A phenylalanine sits among isoleucines on the helical face of XBAT32_33, a Mytilus protein, forming a greasy patch bordered by charged side chains. A 64-residue helical minibinder is modelled against this patch.

Target sequence: MEEAMKTACINGETEIVEIFLDKIDITFLGVNTYMNISCQKGWDEIVSLLLERVDHSLFDFTAAMNEACRCGEADVVELLIQKVNRENFNFDTAIVEACKSHLNENLVLILLQYINRSTSDIEAVSGKAYDYGWRRVSSRLKRMIYNDISK

Starting binder: MKKEEKKLLELAIERVVNKNRMSEEEFARLEEEFEKLYKEYGGKLSPVIQFIISFLMKAYAENR

Predicted complex (target, then binder):
Amino acid sequence: MEEAMKTACINGETEIVEIFLDKIDITFLGVNTYMNISCQKGWDEIVSLLLERVDHSLFDFTAAMNEACRCGEADVVELLIQKVNRENFNFDTAIVEACKSHLNENLVLILLQYINRSTSDIEAVSGKAYDYGWRRVSSRLKRMIYNDISK
Amino acid sequence: MKKEEKKLLELAIERVVNKNRMSEEEFARLEEEFEKLYKEYGGKLSPVIQFIISFLMKAYAENR
């Protein structure tokens, strides 16, 4: 059963995934496997189905966000931010994954909007962005620190 | 997805899920319908659907 559902997610078979969701209680299966694959592959419709049909408490959204970021899937990242409470994400690790992969510059810029001085280690994120070749992003993060000193 | 592919997939899933949730008569009809449709249409499935049904048939056999 798990192998069949996994295969449907890998191949982006939205209609097949919906049939599984109609016929089985997938809470007995590894639902994070299906979410993570769908995030990795950019299957927006499958991600949306999982968010609509499965109890959110069963998901590791930090892992799901990181997978979408690692694979450069900006549309999935925006969908997750829209549908899931932001406290379920670690934007520090998400932006680092997006920087590391180098797949989608716009995704890195989107994630910068969610870096929060009160919950983020901006110095650490800035250093990792620099190490992965994102000098302008690293400088922008450093300016956030400088401006915050005046508080 | 083709109509016959969808029906065959639904039957393959129900064969695994409902084995212990149906009367013997209901389940026997389900198995007969699956076997008939698979015999007639199984060679015409898309490669992805064929893999998925193969995994479901394996799951069915393991639950015996």

The binder's first and third helices lie across the target's Phe20 and its neighbours. Every structure and outcome here comes from computer prediction, with nothing measured at the bench. Changes are always to the binder, and the residues it touches are the target's.

What happens when Glu10 goes to Val, Ile52 to Arg and Lys58 to Glu? Glu10 rests against the target's Lys23, Ile52 against Thr7, Ala8, Ile16 and Phe20, and Lys58 has no lasting contact. Predicted affinity decreases sharply, and no reliable binding arrangement emerges. Burying a charged arginine in the greasy patch is a plausible cause, though the other changes may contribute.

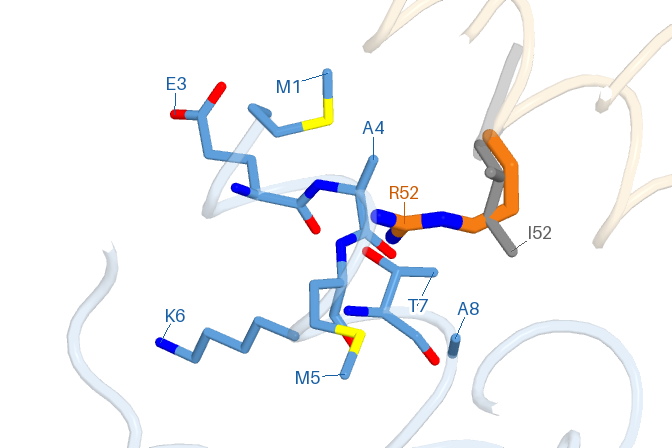
Ile52 to Arg, overlaid on the earlier pose near the target's Ala4, Thr7 and Ala8, with the old side chain gray, the new one orange and target residues blue. Only one of the repeated predictions is pictured each time, with dashes for its possible hydrogen bonds; only those that persist from model to model count as bonds in the text.

What about Lys6 to Glu, Leu9 to Phe and Ile52 to Leu? Lys6 forms a salt bridge with the target's Glu15 and touches Ile19, Leu9 touches Ile16, and Ile52 covers the patch. The predicted effect is strongly negative, again without a trustworthy pose. Glu6 might repel Glu15, and either reshaped hydrophobic side chain might fit poorly.

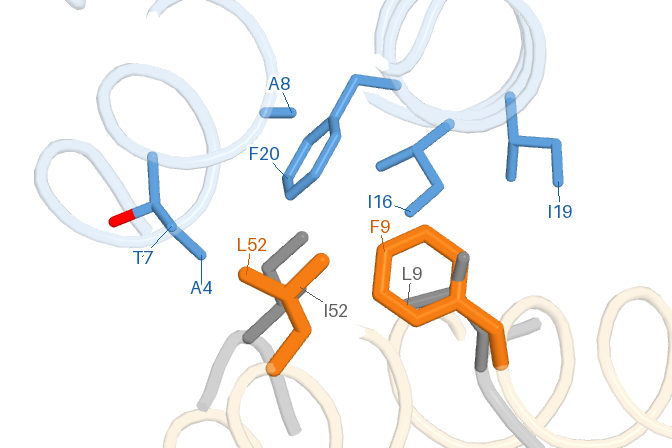
Ile52 to Leu and Leu9 to Phe, with the target's Ile16, Ile19 and Phe20.

How does Phe51 to Gln fare? This third-helix phenylalanine has no steady partner on the target. The change is predicted to boost binding, and the variant becomes the best design so far. Gln51 settles against Thr7, and a flexible, polar side chain may suit this partly polar rim better than an aromatic ring.

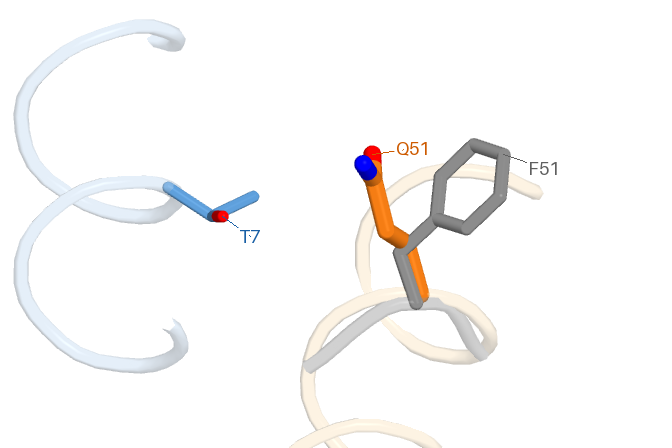
Phe51 to Gln beside the target's Thr7.

With Gln51 in place, what do Ile13 to Phe, Val17 to Asp and Leu56 to Ile do? Ile13 touches the target's Phe20 and Lys23, Val17 touches Ile24, and Leu56 touches Met1, Ala4 and Phe20. The variant is expected to be a much weaker binder. Phe13 reaches more target residues, but Asp17 loses Ile24 and Ile56 keeps only Met1. The broader reach apparently cannot make up for disturbed hydrophobic packing.

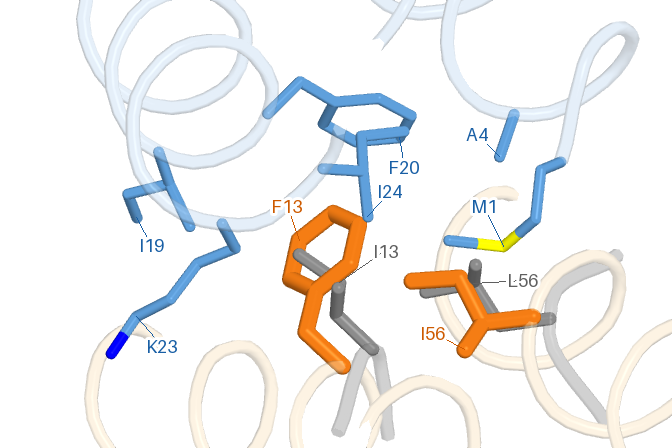
Ile13 to Phe and Leu56 to Ile, with the target's Met1, Phe20, Lys23 and Ile24.

What does Phe55 to Gln do? The ring lies against the target's Glu3 and Ala4. Predicted affinity is essentially unchanged, and Phe55 stays. Gln55 keeps both contacts and hydrogen-bonds to Thr7, perhaps making up for the lost ring surface.

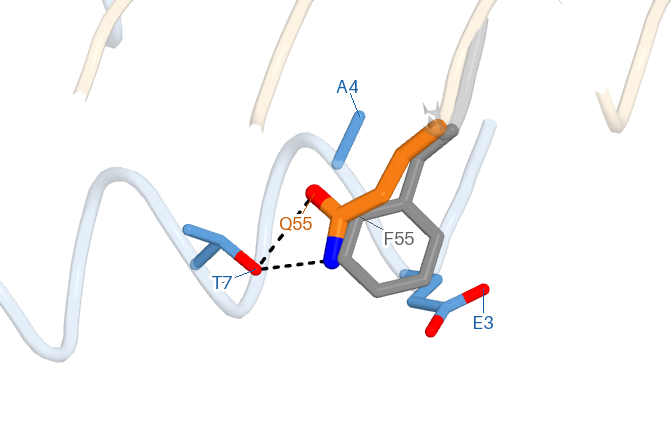
Phe55 to Gln, with the target's Glu3, Ala4 and Thr7.

And Ile52 to Val? The isoleucine spans the target's Thr7, Ala8, Ile16 and Phe20. The change is predicted to be harmless but no improvement, so it is not kept. Valine loses Ala8 and holds the rest, probably because it retains isoleucine's branched, greasy shape.

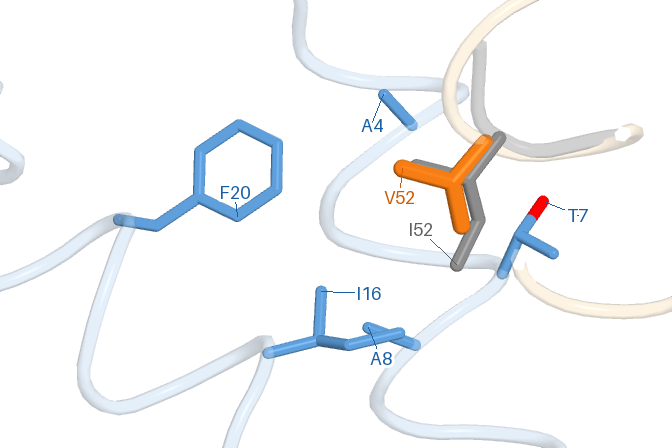
Ile52 to Val, with the target's Thr7, Ala8, Ile16 and Phe20.

What follows from Ile13 to Ala, Val48 to Phe and Gln51 back to Phe? Ile13 meets the target's Phe20 and Lys23, Val48 meets Asn11 and Glu13, and Gln51 meets Thr7. The combination is predicted to diminish binding greatly. Ala13 loses Lys23, while Phe48 spreads onto Thr7 and Ile16, Phe51 touches Thr7, and the binder's Ile52 loses Ala8. Thinner packing on one helix and crowding on the other may add to the cost of undoing Gln51.

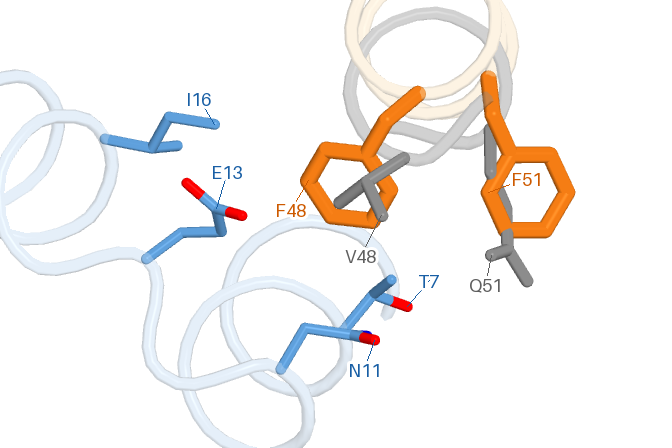
Val48 to Phe and Gln51 to Phe, with the target's Thr7, Asn11, Glu13 and Ile16.

Does Lys6 to Arg matter? In the best design so far, this lysine touches the target's Ile19 but no longer pairs with Glu15. The predicted effect is neutral, and the change is set aside. Arg6 keeps Ile19 and restores the salt bridge, which may be too exposed to water to add much alone.

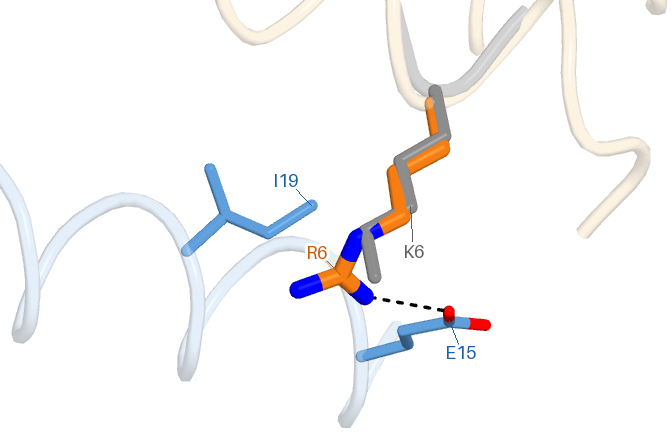
Lys6 to Arg, with the target's Glu15 and Ile19.

What if Lys6 to Arg comes with Glu14 to Asp and Ile49 to Leu? Lys6 touches the target's Ile19, Glu14 forms a salt bridge with Lys23, and Ile49 grazes Ile16. Predicted affinity increases, and all three changes enter the best design so far. Arg6 pairs with Glu15, Asp14 keeps the Lys23 bridge, Leu49 still only grazes Ile16, and the binder's Leu9 gains Ile19. Since Arg6 alone is neutral, the gain probably involves the other changes, but the contacts do not reveal which.

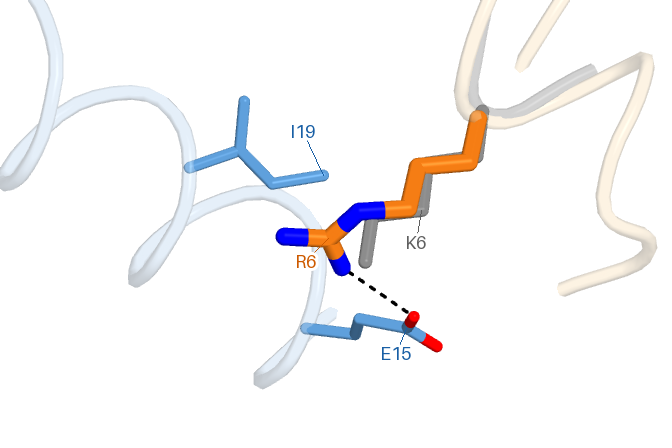
Lys6 to Arg in the combined variant, with the target's Glu15 and Ile19.

How does Phe55 to Gln behave in this new setting? The ring still covers the target's Glu3 and Ala4. Binding is predicted to stay level, so Phe55 remains. Glutamine again holds both contacts and hydrogen-bonds to Thr7, suggesting an even trade.

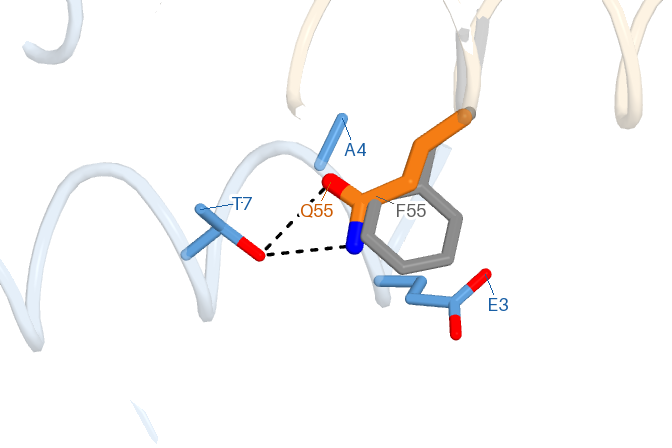
Phe55 to Gln near the target's Glu3, Ala4 and Thr7.

What about Arg6 to Lys, Asp14 to Ile and Val17 to Phe? Arg6 and Asp14 pair with the target's Glu15 and Lys23, and Val17 touches Ile24. The predicted effect is negative. Both salt bridges disappear, a likely cost that Phe17 does not offset by reaching Met1 as well as Ile24.

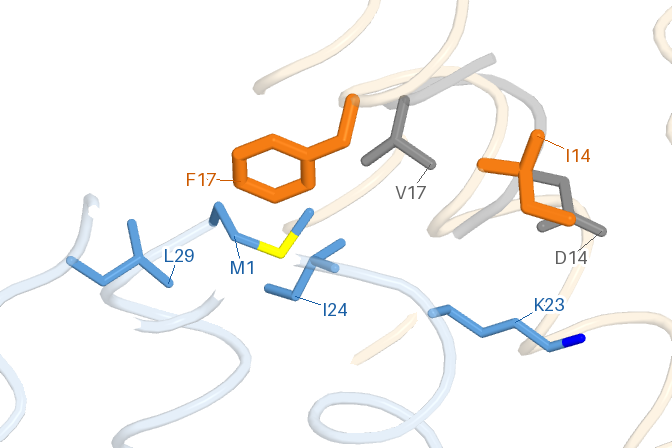
Val17 to Phe and Asp14 to Ile, with the target's Met1, Lys23 and Ile24.

How do Val17 to Ile, Lys39 to Ala and Phe55 to Gln combine? Val17 touches the target's Ile24, Phe55 touches Glu3 and Ala4, and Lys39, on the second helix, has no steady partner. Predicted affinity hardly moves, and nothing is kept. Ile17 only brushes the target, Ala39 stays clear, and Gln55 bonds to Thr7. These peripheral positions seem forgiving.

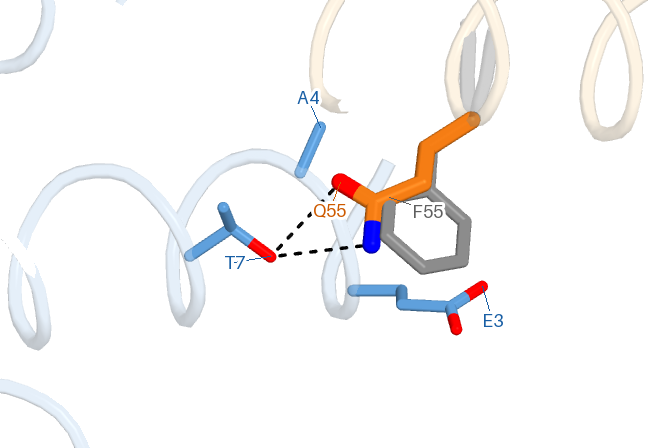
Phe55 to Gln in the combined variant, with the target's Glu3, Ala4 and Thr7.

What comes of Arg6 to Met, Val17 to Ile and Val48 to Asn? Arg6 engages the target's Glu15 and Ile19, Val17 touches Ile24, and Val48 touches Asn11 and Glu13. This is expected to be a weaker binder. Ile17 rests on Lys23 and Ile24, and Asn48 hydrogen-bonds to both of its neighbours, but Met6 loses the salt bridge and only skims Ile19. That loss, or the cost of stripping water from Asn48, may outweigh the new bonds.

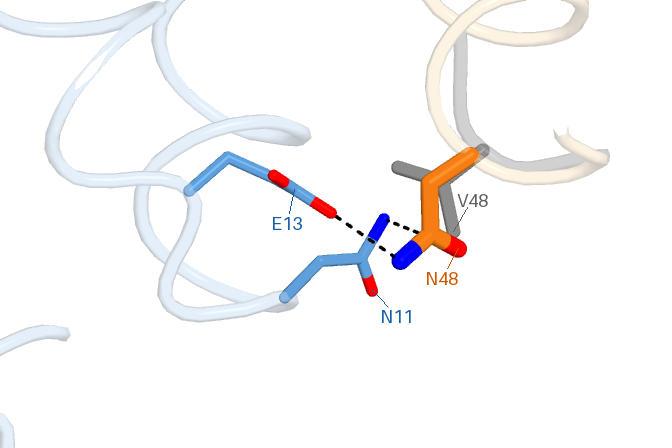
Val48 to Asn, with the target's Asn11 and Glu13.

And Arg15 to Met, Lys19 to Val and Ile52 to Val? The binder's Arg15 and Lys19 have no regular target contacts, while Ile52 sits on the central patch. The changes are predicted to be harmless, without earning a place. Met15 and Val19 remain off the interface, and Val52 gives up only Ala8, which probably explains the steady result.

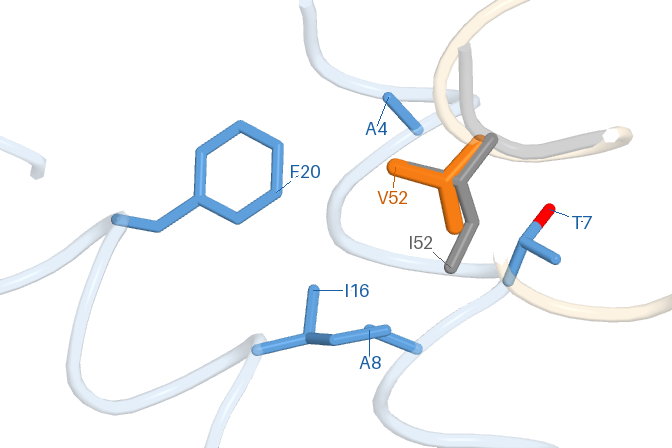
Ile52 to Val in the combined variant, with the target's Ala8, Ile16 and Phe20.

What does Asp14 to Lys do? The aspartate lies against the target's Lys23 and forms a salt bridge with it. The change is predicted to be harmful. Lys14 makes no steady contact, presumably because like charges repel. Made alone, this change is direct support for an acid here over a base.

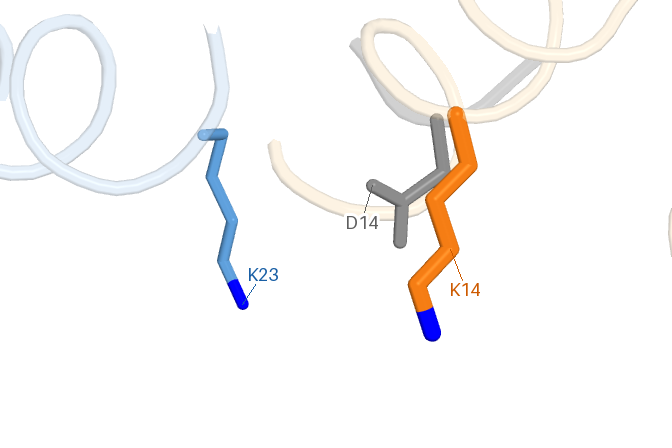
Asp14 to Lys beside the target's Lys23.

How does Ile52 to Val fare alone at this stage? Ile52 still touches the target's Thr7, Ala8, Ile16 and Phe20. The predicted effect is negligible, and isoleucine stays. Only Ala8 is lost, so that contact appears dispensable.

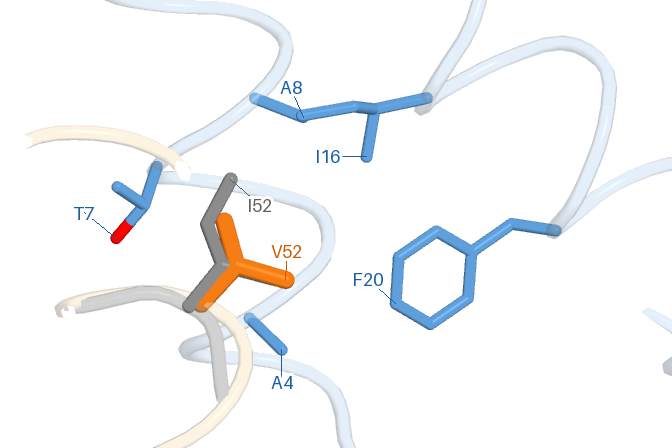
Ile52 to Val against the target's Thr7, Ala8, Ile16 and Phe20.

What if Ile52 to Val and Phe55 to Gln are joined by Ala59 to Glu? Ile52 covers the patch, Phe55 covers the target's Glu3 and Ala4, and Ala59 grazes Met1. The variant is expected to bind about as well and is not adopted. Val52 and Gln55 behave as before, while Glu59 hydrogen-bonds to the backbone of the target's Met1. Water may compete for such an exposed bond.

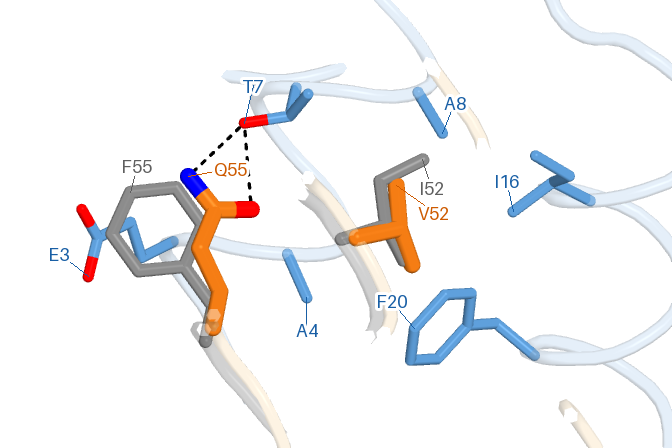
Ile52 to Val and Phe55 to Gln, with the target's Glu3, Thr7, Ile16 and Phe20.

What about Ile52 to Val and Phe55 to Gln with Glu4 to Pro? The first two start from the same contacts, and the binder's Glu4 has no steady partner. Predicted affinity holds level, leaving the best design so far in place. Val52 drops Ala8, Gln55 bonds to Thr7, and Pro4 stays off the target. Proline is probably tolerated because it sits near the start of its helix.

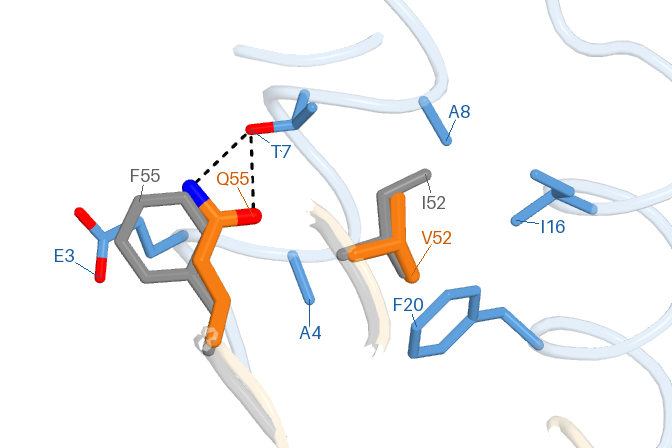
Ile52 to Val and Phe55 to Gln near the target's Ala4, Thr7, Ala8 and Phe20.

What do Glu10 to Phe, Val17 to Ile and Ile52 to Ala produce? Glu10 touches the target's Lys23, Val17 touches Ile24, and Ile52 fills the centre. The variant is predicted to diminish binding severely. Phe10 rests on Ile19 and Lys23, and Ile17 on Lys23 and Ile24, but Ala52 loses all of isoleucine's contacts and merely brushes Ala4. A hollow over the greasy patch is the likeliest cause, though it is not tested alone.

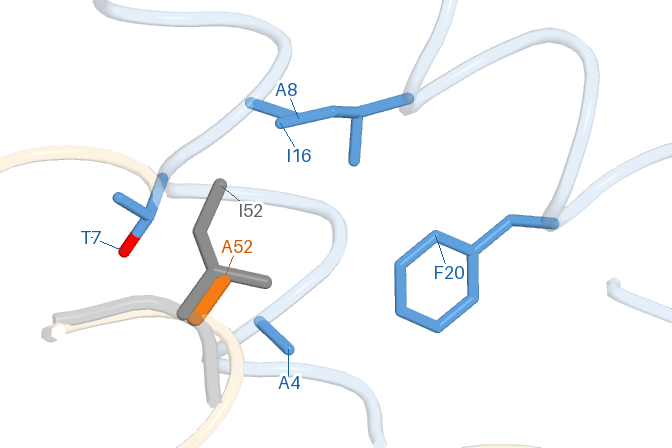
Ile52 to Ala, with the target's Ala4, Thr7, Ala8, Ile16 and Phe20.

The best design overall carries Lys6 to Arg, Glu14 to Asp, Ile49 to Leu and Phe51 to Gln. It is predicted to bind more strongly than the starting design, with a confidently modelled interface.

Final binder: MKKEERKLLELAIDRVVNKNRMSEEEFARLEEEFEKLYKEYGGKLSPVLQQIISFLMKAYAENR

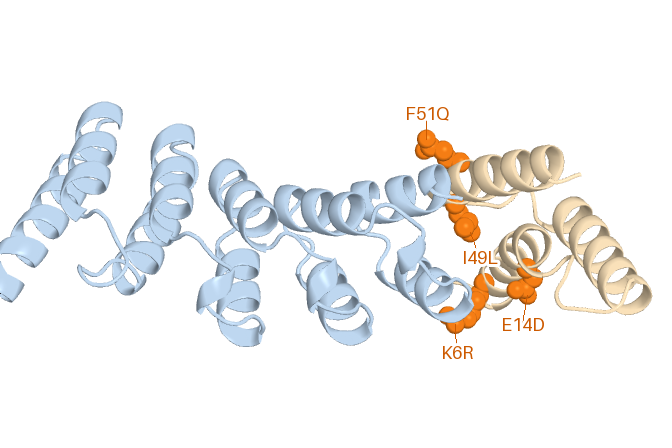
The final complex, with the target pale blue, the binder pale orange and the side chains that differ from the start as orange spheres.

For this target, the predictions favor a snug hydrophobic centre. Binder position 52 suits Ile or Val over the target's Ile16 and Phe20, supported by the binder's Leu9, Ile13 and Leu56. Variants with Arg, Leu or Ala at 52, or with altered side chains at those supporting positions, fare much worse, although each carries other changes too.

Around that centre, the predictions favor an acid at binder position 14 facing the target's Lys23, a base at 6 facing Glu15, and Gln over Phe at 51 beside Thr7. Position 55 accepts Phe or Gln, 17 accepts Val or Ile, and Val remains the best supported choice at 48. They argue against placing like charges face to face, hollowing out the centre, or counting on extra rings and rim hydrogen bonds to raise predicted affinity.